# Fitting a minibinder to a D-serine dehydratase-like protein

Let's begin with an isoleucine on a target loop, where two helices of our starting binder met. The target was a D-serine dehydratase-like domain-containing protein from Enterococcaceae, and the minibinder had 77 residues. Every structure and binding outcome here was computed, and none was measured.

Target: MKTPVLLVDKKIMLKNLTAMQKKVDEKGGISLRPHIKTHKTPELAIRQNELGKSGITCAKLSEAEVMIAHGIRDVFLAYPLVDPEKIRQALGLAKRIDRFIFSIDTYDGAVRLSEGASESGVIAEARVEIDTGLFRSGLSMEEAVENMLLFHQLQGLKITGIYTYRGSKDRYGNVVKNAFEAGVEEAELMVELAEKLADKGLVIEDISVGSTPTLEGVLSDTRITEVRPGTYIFNDAMQVAYGVCSQDDCAAVVRVTVVSRHGDRAVIDGGSKSFATDVQPTRGEVSIIGFGIVKNHPTIVFERMNEEHGVLILNGEQVAVGEELEIIPNHICSTVNLYDHYYFRDGTEVSVSARGKIQ

Starting binder: GEHERRFAEFLRVAAGITRRLARAMAEDGYSDEEEMAEKLIRVQLNQARLHFGDDFSEEEVAALVRQETAEWFAEQQ

Structure prediction before any mutation:
Amino acid sequence: MKTPVLLVDKKIMLKNLTAMQKKVDEKGGISLRPHIKTHKTPELAIRQNELGKSGITCAKLSEAEVMIAHGIRDVFLAYPLVDPEKIRQALGLAKRIDRFIFSIDTYDGAVRLSEGASESGVIAEARVEIDTGLFRSGLSMEEAVENMLLFHQLQGLKITGIYTYRGSKDRYGNVVKNAFEAGVEEAELMVELAEKLADKGLVIEDISVGSTPTLEGVLSDTRITEVRPGTYIFNDAMQVAYGVCSQDDCAAVVRVTVVSRHGDRAVIDGGSKSFATDVQPTRGEVSIIGFGIVKNHPTIVFERMNEEHGVLILNGEQVAVGEELEIIPNHICSTVNLYDHYYFRDGTEVSVSARGKIQ
Amino acid sequence: GEHERRFAEFLRVAAGITRRLARAMAEDGYSDEEEMAEKLIRVQLNQARLHFGDDFSEEEVAALVRQETAEWFAEQQ
């Protein structure tokens, strides 16, 4: 295969997939709703759905469309829709499958979904996003009860749950090095909110939490009902840095060729078109050096890149022009999005059918 | 000042990275503490030059890496 190429070790991938499903199943009463944004591949989404009994999580409406077109019938769209055209489109999808769960986190957004549902003659099932410390979207813990009571009064909505995402952080946004502890707090916050809602007469069915690094922590609280990890299927350098897996648990690599060498500097034939840059080595929430892990070369640093060039600092390591290297990306989810296809090591081609589905 | 704060943060991150790299090197067959420390010092000095040019203490970086490498080896006993 010509480089750069995204390769997936099928054995490692299947091990990751089955181990996660088993771990969640052993808790009883907790569902795995895997986030498909990591692989963006309908074939893998179908395999996850067949292994488990719950649906999937999608990040964007157009991702959900791809998955539904390929036979997925239970979707949580973990992204608020406020554009009336997108709401109508999503309600149309909801009519055609067994379950479509919407996300809301503002009164304006809830009203727009309510209006769309009424116009469509559909009751929209929704979950409310709670900000537990990422400071992205979601109701703050302090405002959640009052707002959810208002949302509950809106016609055309059925509020069935709350959900959150924050990674390995605490409620104040501080990075928490121990991802287990971060998960424990996340689950406790969400259960506390659910109890406050119940005291006000709003009994919710679903408490959906967790991420790959925090999974063990959230699973330690059996009062939650659902977890939504995604990265676990492939893993990446960020998961290694969290300490939740080793390099041997990373199923996905980008294979590249060294095309130039001058002293302690080498150039590989992949740059930002081949490796995502959203997890920066100097700005990430965990300690990361360079833009990926060079397998079998722990002291080579993937220092910087242009669009088509990756620059390695060799630190005295010996690599030859023409040598192939395999690099575990910092963030696999966004790296997969750069490729039309990836390949299993036996040469089987897999289409990244939800690549670029950003609407 | 701001430079001292930025450099202190660099050293904190470098400590964690050094321990993770020490583990990776040991998995690749490195067993000599001094050799490992010298290689990891080279890595971290290059990183410091990226962030600070020549405006940092090479001795502080080297001392940090030697300490973290030695502590990591002690923990494997």

That isoleucine was the target's Ile289, flanked by binder Ile17 on helix 1 and Gln47 on helix 2. Each trial mutated the current lead, the best design up to that point.

## 1. Position 42

We scored R42A, and the predicted verdict was a loss. On helix 2, Arg42 had formed a salt bridge with target Asp264 and rested against Asn315. With alanine, the binder could not be placed reliably, perhaps because so little side chain remained to cover Asn315.

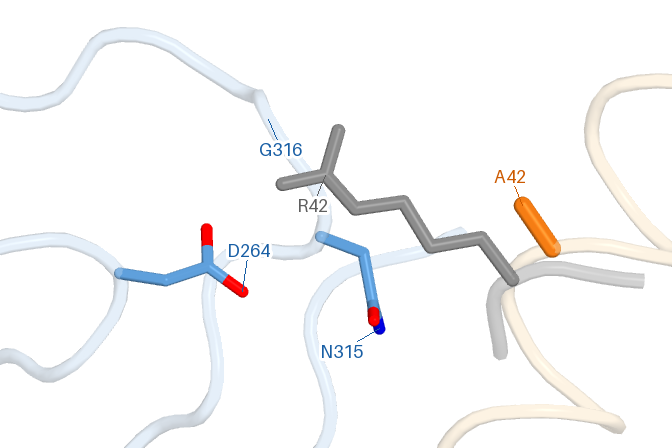
R42A near target Asp264 and Asn315, with the old side chain gray, the new one orange and target residues blue. Only one of the repeated predictions is pictured each time, with dashes for its possible hydrogen bonds; only those that persist from model to model count as bonds in the text.

## 2. Positions 20, 24 and 27

Given R20Y/A24L/E27Q, the variant was expected to bind far better than the current lead. Look along helix 1. Tyr20 gave up arginine's hydrogen bond to the target's Ser287 backbone, but lay against Ala241, Ser287 and Ile288. Where alanine had hardly reached, Leu24 met target Gln247 and Ile293, adding a backbone hydrogen bond to Gln247. Gln27 replaced an unengaged glutamate, touching target Ser246 and hydrogen-bonding to Gln247.

Fuller nonpolar packing edged by hydrogen bonds plausibly explained the gain, though no single mutation could claim it. All three were carried forward.

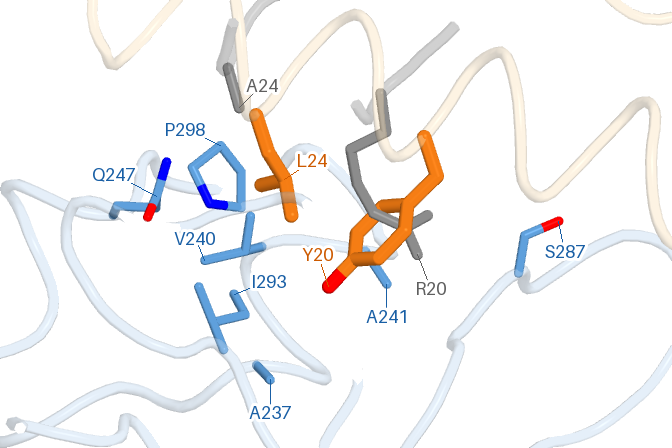
R20Y/A24L among target Ala241, Gln247, Ser287 and Ile293.

## 3. Positions 40, 42 and 43

For L40F/R42H/V43L, the predicted outcome was a large loss of affinity. On helix 2, Phe40 settled against target Thr299, Leu43 added Val301, and His42 traded the Asp264 salt bridge for a hydrogen bond to Asn315's backbone. Across on helix 1, however, Tyr20 lost target Ser287 and Ile288, and Glu9 lost its salt bridge to Arg283. The added bulk may have shifted the whole binder.

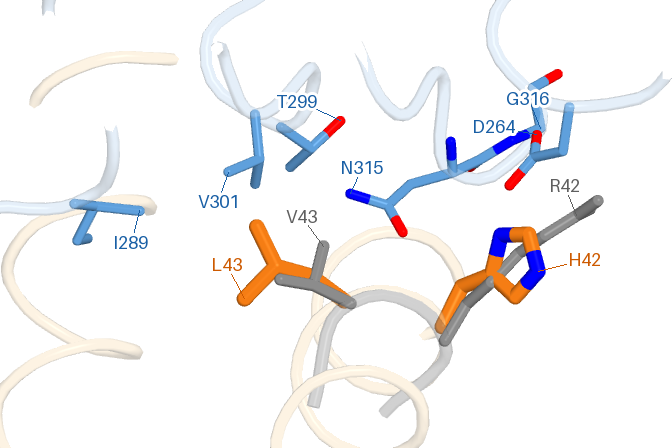
R42H/V43L near target Asp264, Thr299, Val301 and Asn315.

## 4. Positions 20, 23 and 47

When Y20H/R23K/Q47R was scored, the call was a steep drop in predicted binding. No dependable pose emerged. The mutations replaced Tyr20's broad ring, Arg23's hydrogen-bonding group at the backbone of target Val240 and Ala241, and Gln47, which touched Ile289 and hydrogen-bonded to Glu303. Any of these could have mattered.

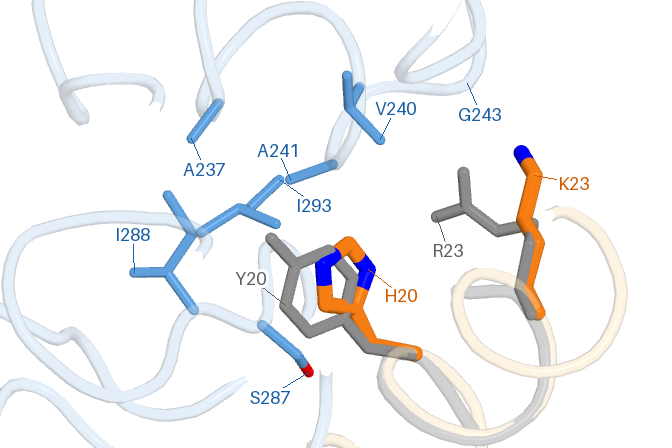
Y20H/R23K laid onto the earlier pose, near target Val240, Ala241 and Ser287.

## 5. Positions 39, 47 and 50

With K39S/Q47L/L50Y, the variant was expected to fall far short of the current lead in binding. Its placement was uncertain. Serine was unable to replace Lys39's salt bridge to target Glu317, leucine lacked Gln47's hydrogen-bonding amide, and tyrosine added bulk where Leu50 had met target Glu303. We could not separate those effects.

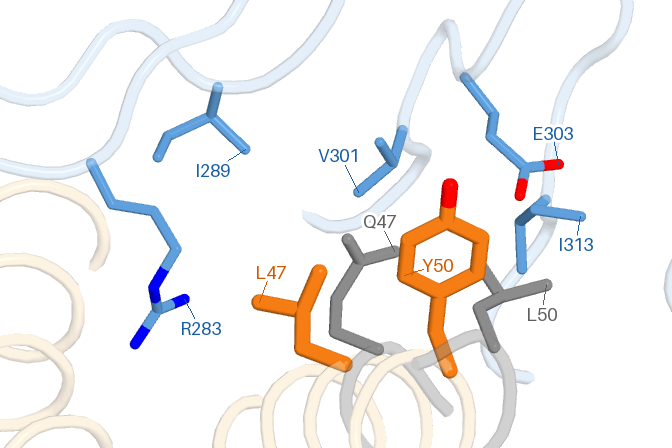
Q47L/L50Y near target Ile289, Val301 and Glu303.

## 6. Positions 13, 17 and 20

For V13E/I17N/Y20F, the prediction was essentially unchanged affinity. Glu13 turned valine's simple contact with target Arg283 into a salt bridge, and Asn17 stayed against Ile289. Phe20 kept tyrosine's partners and added Val240 and Ile293, suggesting that the ring mattered more than its hydroxyl. Gains and losses might have cancelled, and none of these mutations was adopted here.

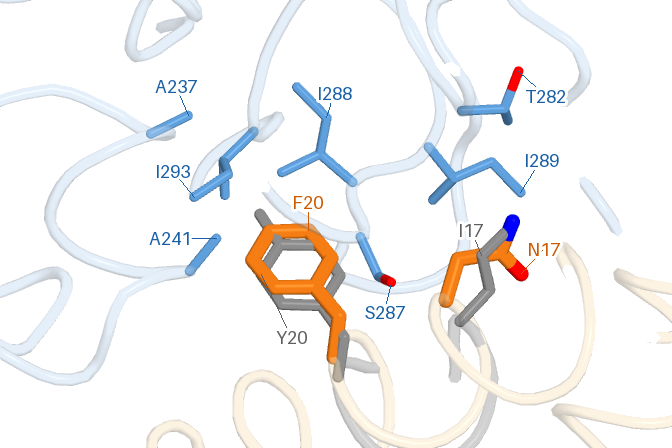
I17N/Y20F beside target Ala241, Ser287, Ile288 and Ile289.

## 7. Position 13

We scored V13E alone, and the computed verdict was a gain in binding. Valine had leaned on target Arg283, whereas glutamate only grazed Thr282, so the contacts did not explain the result. A negative charge near that arginine may have helped. V13E joined the current lead.

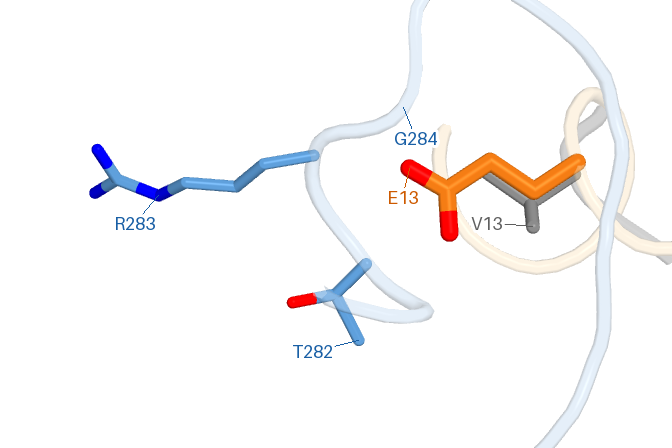
V13E beside target Thr282, Arg283 and Gly284.

## 8. Positions 24, 28 and 50

Given L24P/D28N/L50F, the variant was expected to bind far more weakly than the current lead. The modelled complex was unreliable. Leu24 had engaged target Gln247 and Ile293, Asp28 had met Pro298, and Leu50 had met Glu303. Proline, which disrupts helical hydrogen bonding, was a natural suspect, but it was not tested alone.

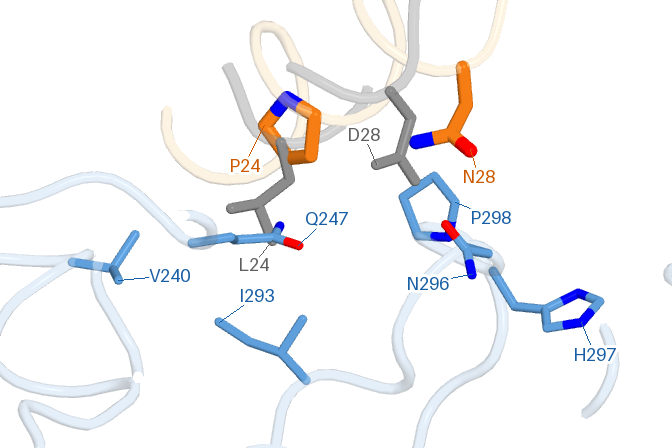
L24P/D28N near target Gln247, Ile293 and Pro298.

## 9. Positions 17, 23 and 42

For I17N/R23L/R42I, the predicted outcome was higher affinity. Asn17 stayed on target Ile289, and Leu23 exchanged arginine's hydrogen bonds for nonpolar contact with Val240. Ile42 rested on Asn315, Arg42's only remaining partner by then. Elsewhere, binder Tyr20 reached target Ile289, while Lys39 lost its salt bridge to Glu317.

Notice that position 42 could do without a charge, so alanine's earlier problem may have been size. We carried all three forward, their individual contributions unknown.

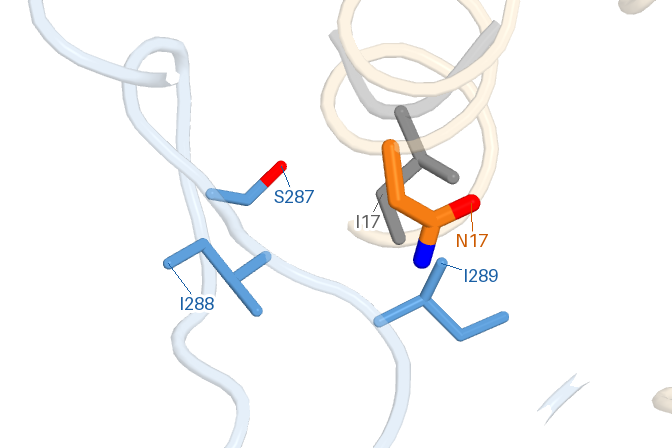
I17N beside target Ser287, Ile288 and Ile289.

## 10. Positions 23, 25 and 47

Scoring L23I/M25R/Q47N returned a large predicted loss. The binder found no convincing position. Isoleucine changed the branching against target Val240, arginine brought charge where Met25 had covered Pro298 and Thr299, and asparagine shortened the reach toward Ile289. Each might have spoiled a close fit.

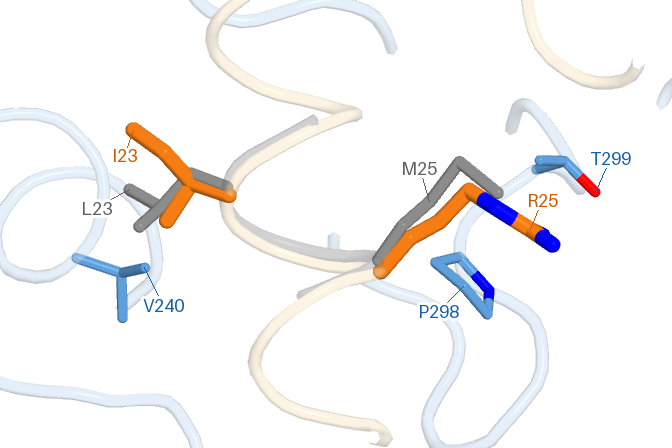
L23I/M25R laid onto the earlier pose, near target Val240, Pro298 and Thr299.

## 11. Position 21

With L21V, the variant was expected to bind about as well as the current lead. Leucine had touched target Ile289, and valine touched Thr299 instead. One contact seemingly made up for the other, and we kept Leu21.

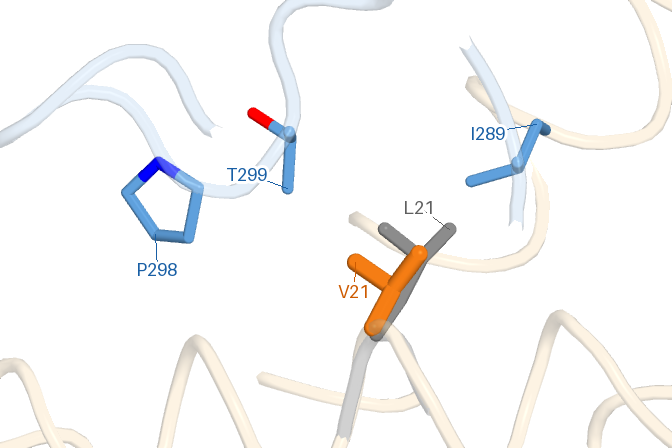
L21V near target Ile289, Pro298 and Thr299.

## 12. Positions 9, 27 and 40

For E9P/Q27E/L40N, the prediction was sharply reduced affinity. Glu27 preserved glutamine's contacts with target Ser246 and Gln247, and position 40 had no lasting partner before or after. Pro9, though, gave up the salt bridge to target Arg283 and may have distorted helix 1. Effects of Glu27's charge, or of Asn40 on the fold, remained possible too.

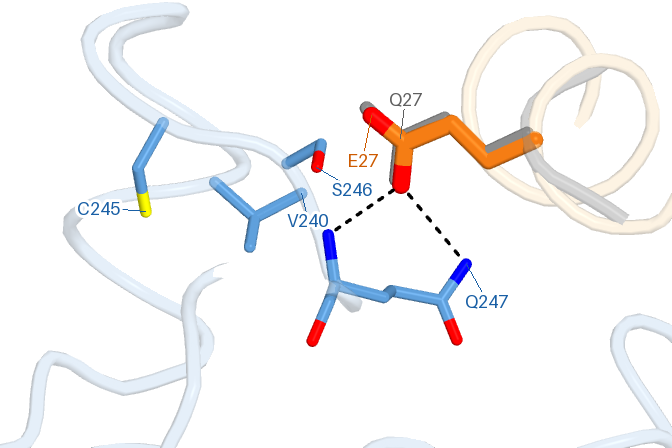
Q27E beside target Cys245, Ser246 and Gln247.

## 13. Positions 16, 27 and 46

We scored G16N/Q27N/N46E, and the verdict was much weaker predicted binding. Asn16, like glycine, only brushed the target near Ser287. The shorter Asn27 still hydrogen-bonded to target Gln247, but no longer to its backbone. Glu46 touched target Ile313, but lost the hydrogen bond to Asn315 and sat near the like-charged Asp264. Lost bonds and repulsion probably combined.

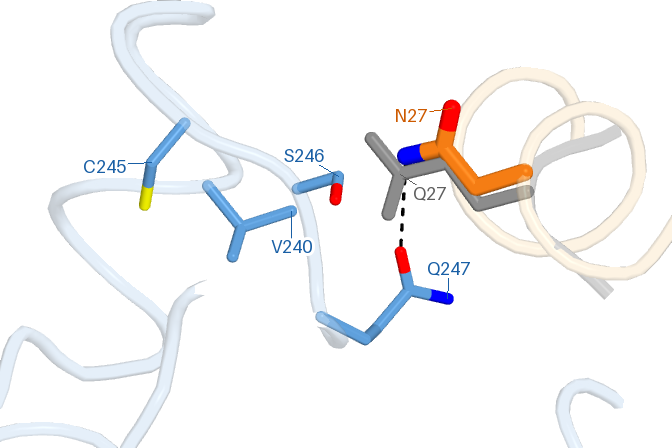
Q27N near target Val240, Ser246 and Gln247.

## 14. Positions 13, 20 and 23

Given E13V/Y20N/L23R, the variant was expected to trail the current lead badly in binding. Val13 removed the salt bridge that Glu13 by then made with target Arg283. Asn20 hydrogen-bonded to the target's Ser287 backbone but abandoned Ala241, Ile288 and Ile289, while Arg23 swapped packing against Val240 for a bond to its backbone. The new hydrogen bonds apparently could not offset those losses.

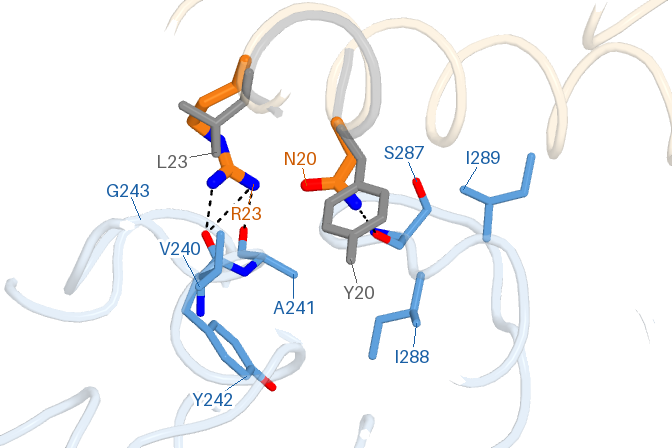
Y20N/L23R among target Val240, Ala241, Ser287, Ile288 and Ile289.

## What the predictions favored

The best design came from trial 9 and carried V13E/I17N/R20Y/R23L/A24L/E27Q/R42I. It had a confidently modelled interface and was predicted to bind far better than the start.

Final binder: GEHERRFAEFLREAAGNTRYLALLMAQDGYSDEEEMAEKLIIVQLNQARLHFGDDFSEEEVAALVRQETAEWFAEQQ

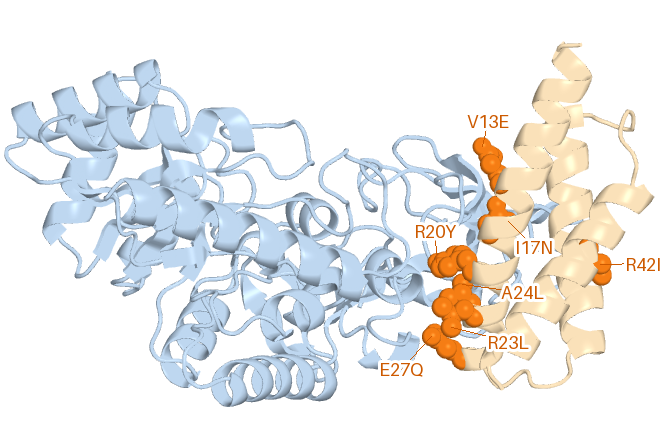
The final complex, with the target pale blue, the binder pale orange and side chains that differ from the start as orange spheres.

So what did this target want? On binder helix 1, the predictions favored an aromatic ring at 20 over target Ala241 and Ser287 through Ile289, with leucines at 23 and 24 against Val240 and Ile293. Around that core, they favored Gln27 bonding to target Gln247, Met25 covering Pro298 and Thr299, and glutamates at 9 and 13 facing Arg283. Position 21 accepted leucine or valine.

On binder helix 2, the favored design placed Ile42, Val43 and Asn46 around target Asn315, Gln47 against Ile289, and Leu50 against Glu303.

Alanine at 42 was predicted to weaken binding by itself. The other warnings came only from combined mutations: avoid prolines in helix 1, smaller polar residues at 20, extra bulk at 40, 43 or 50, replacing Gln47, and an acid at 46 near the target's Asp264.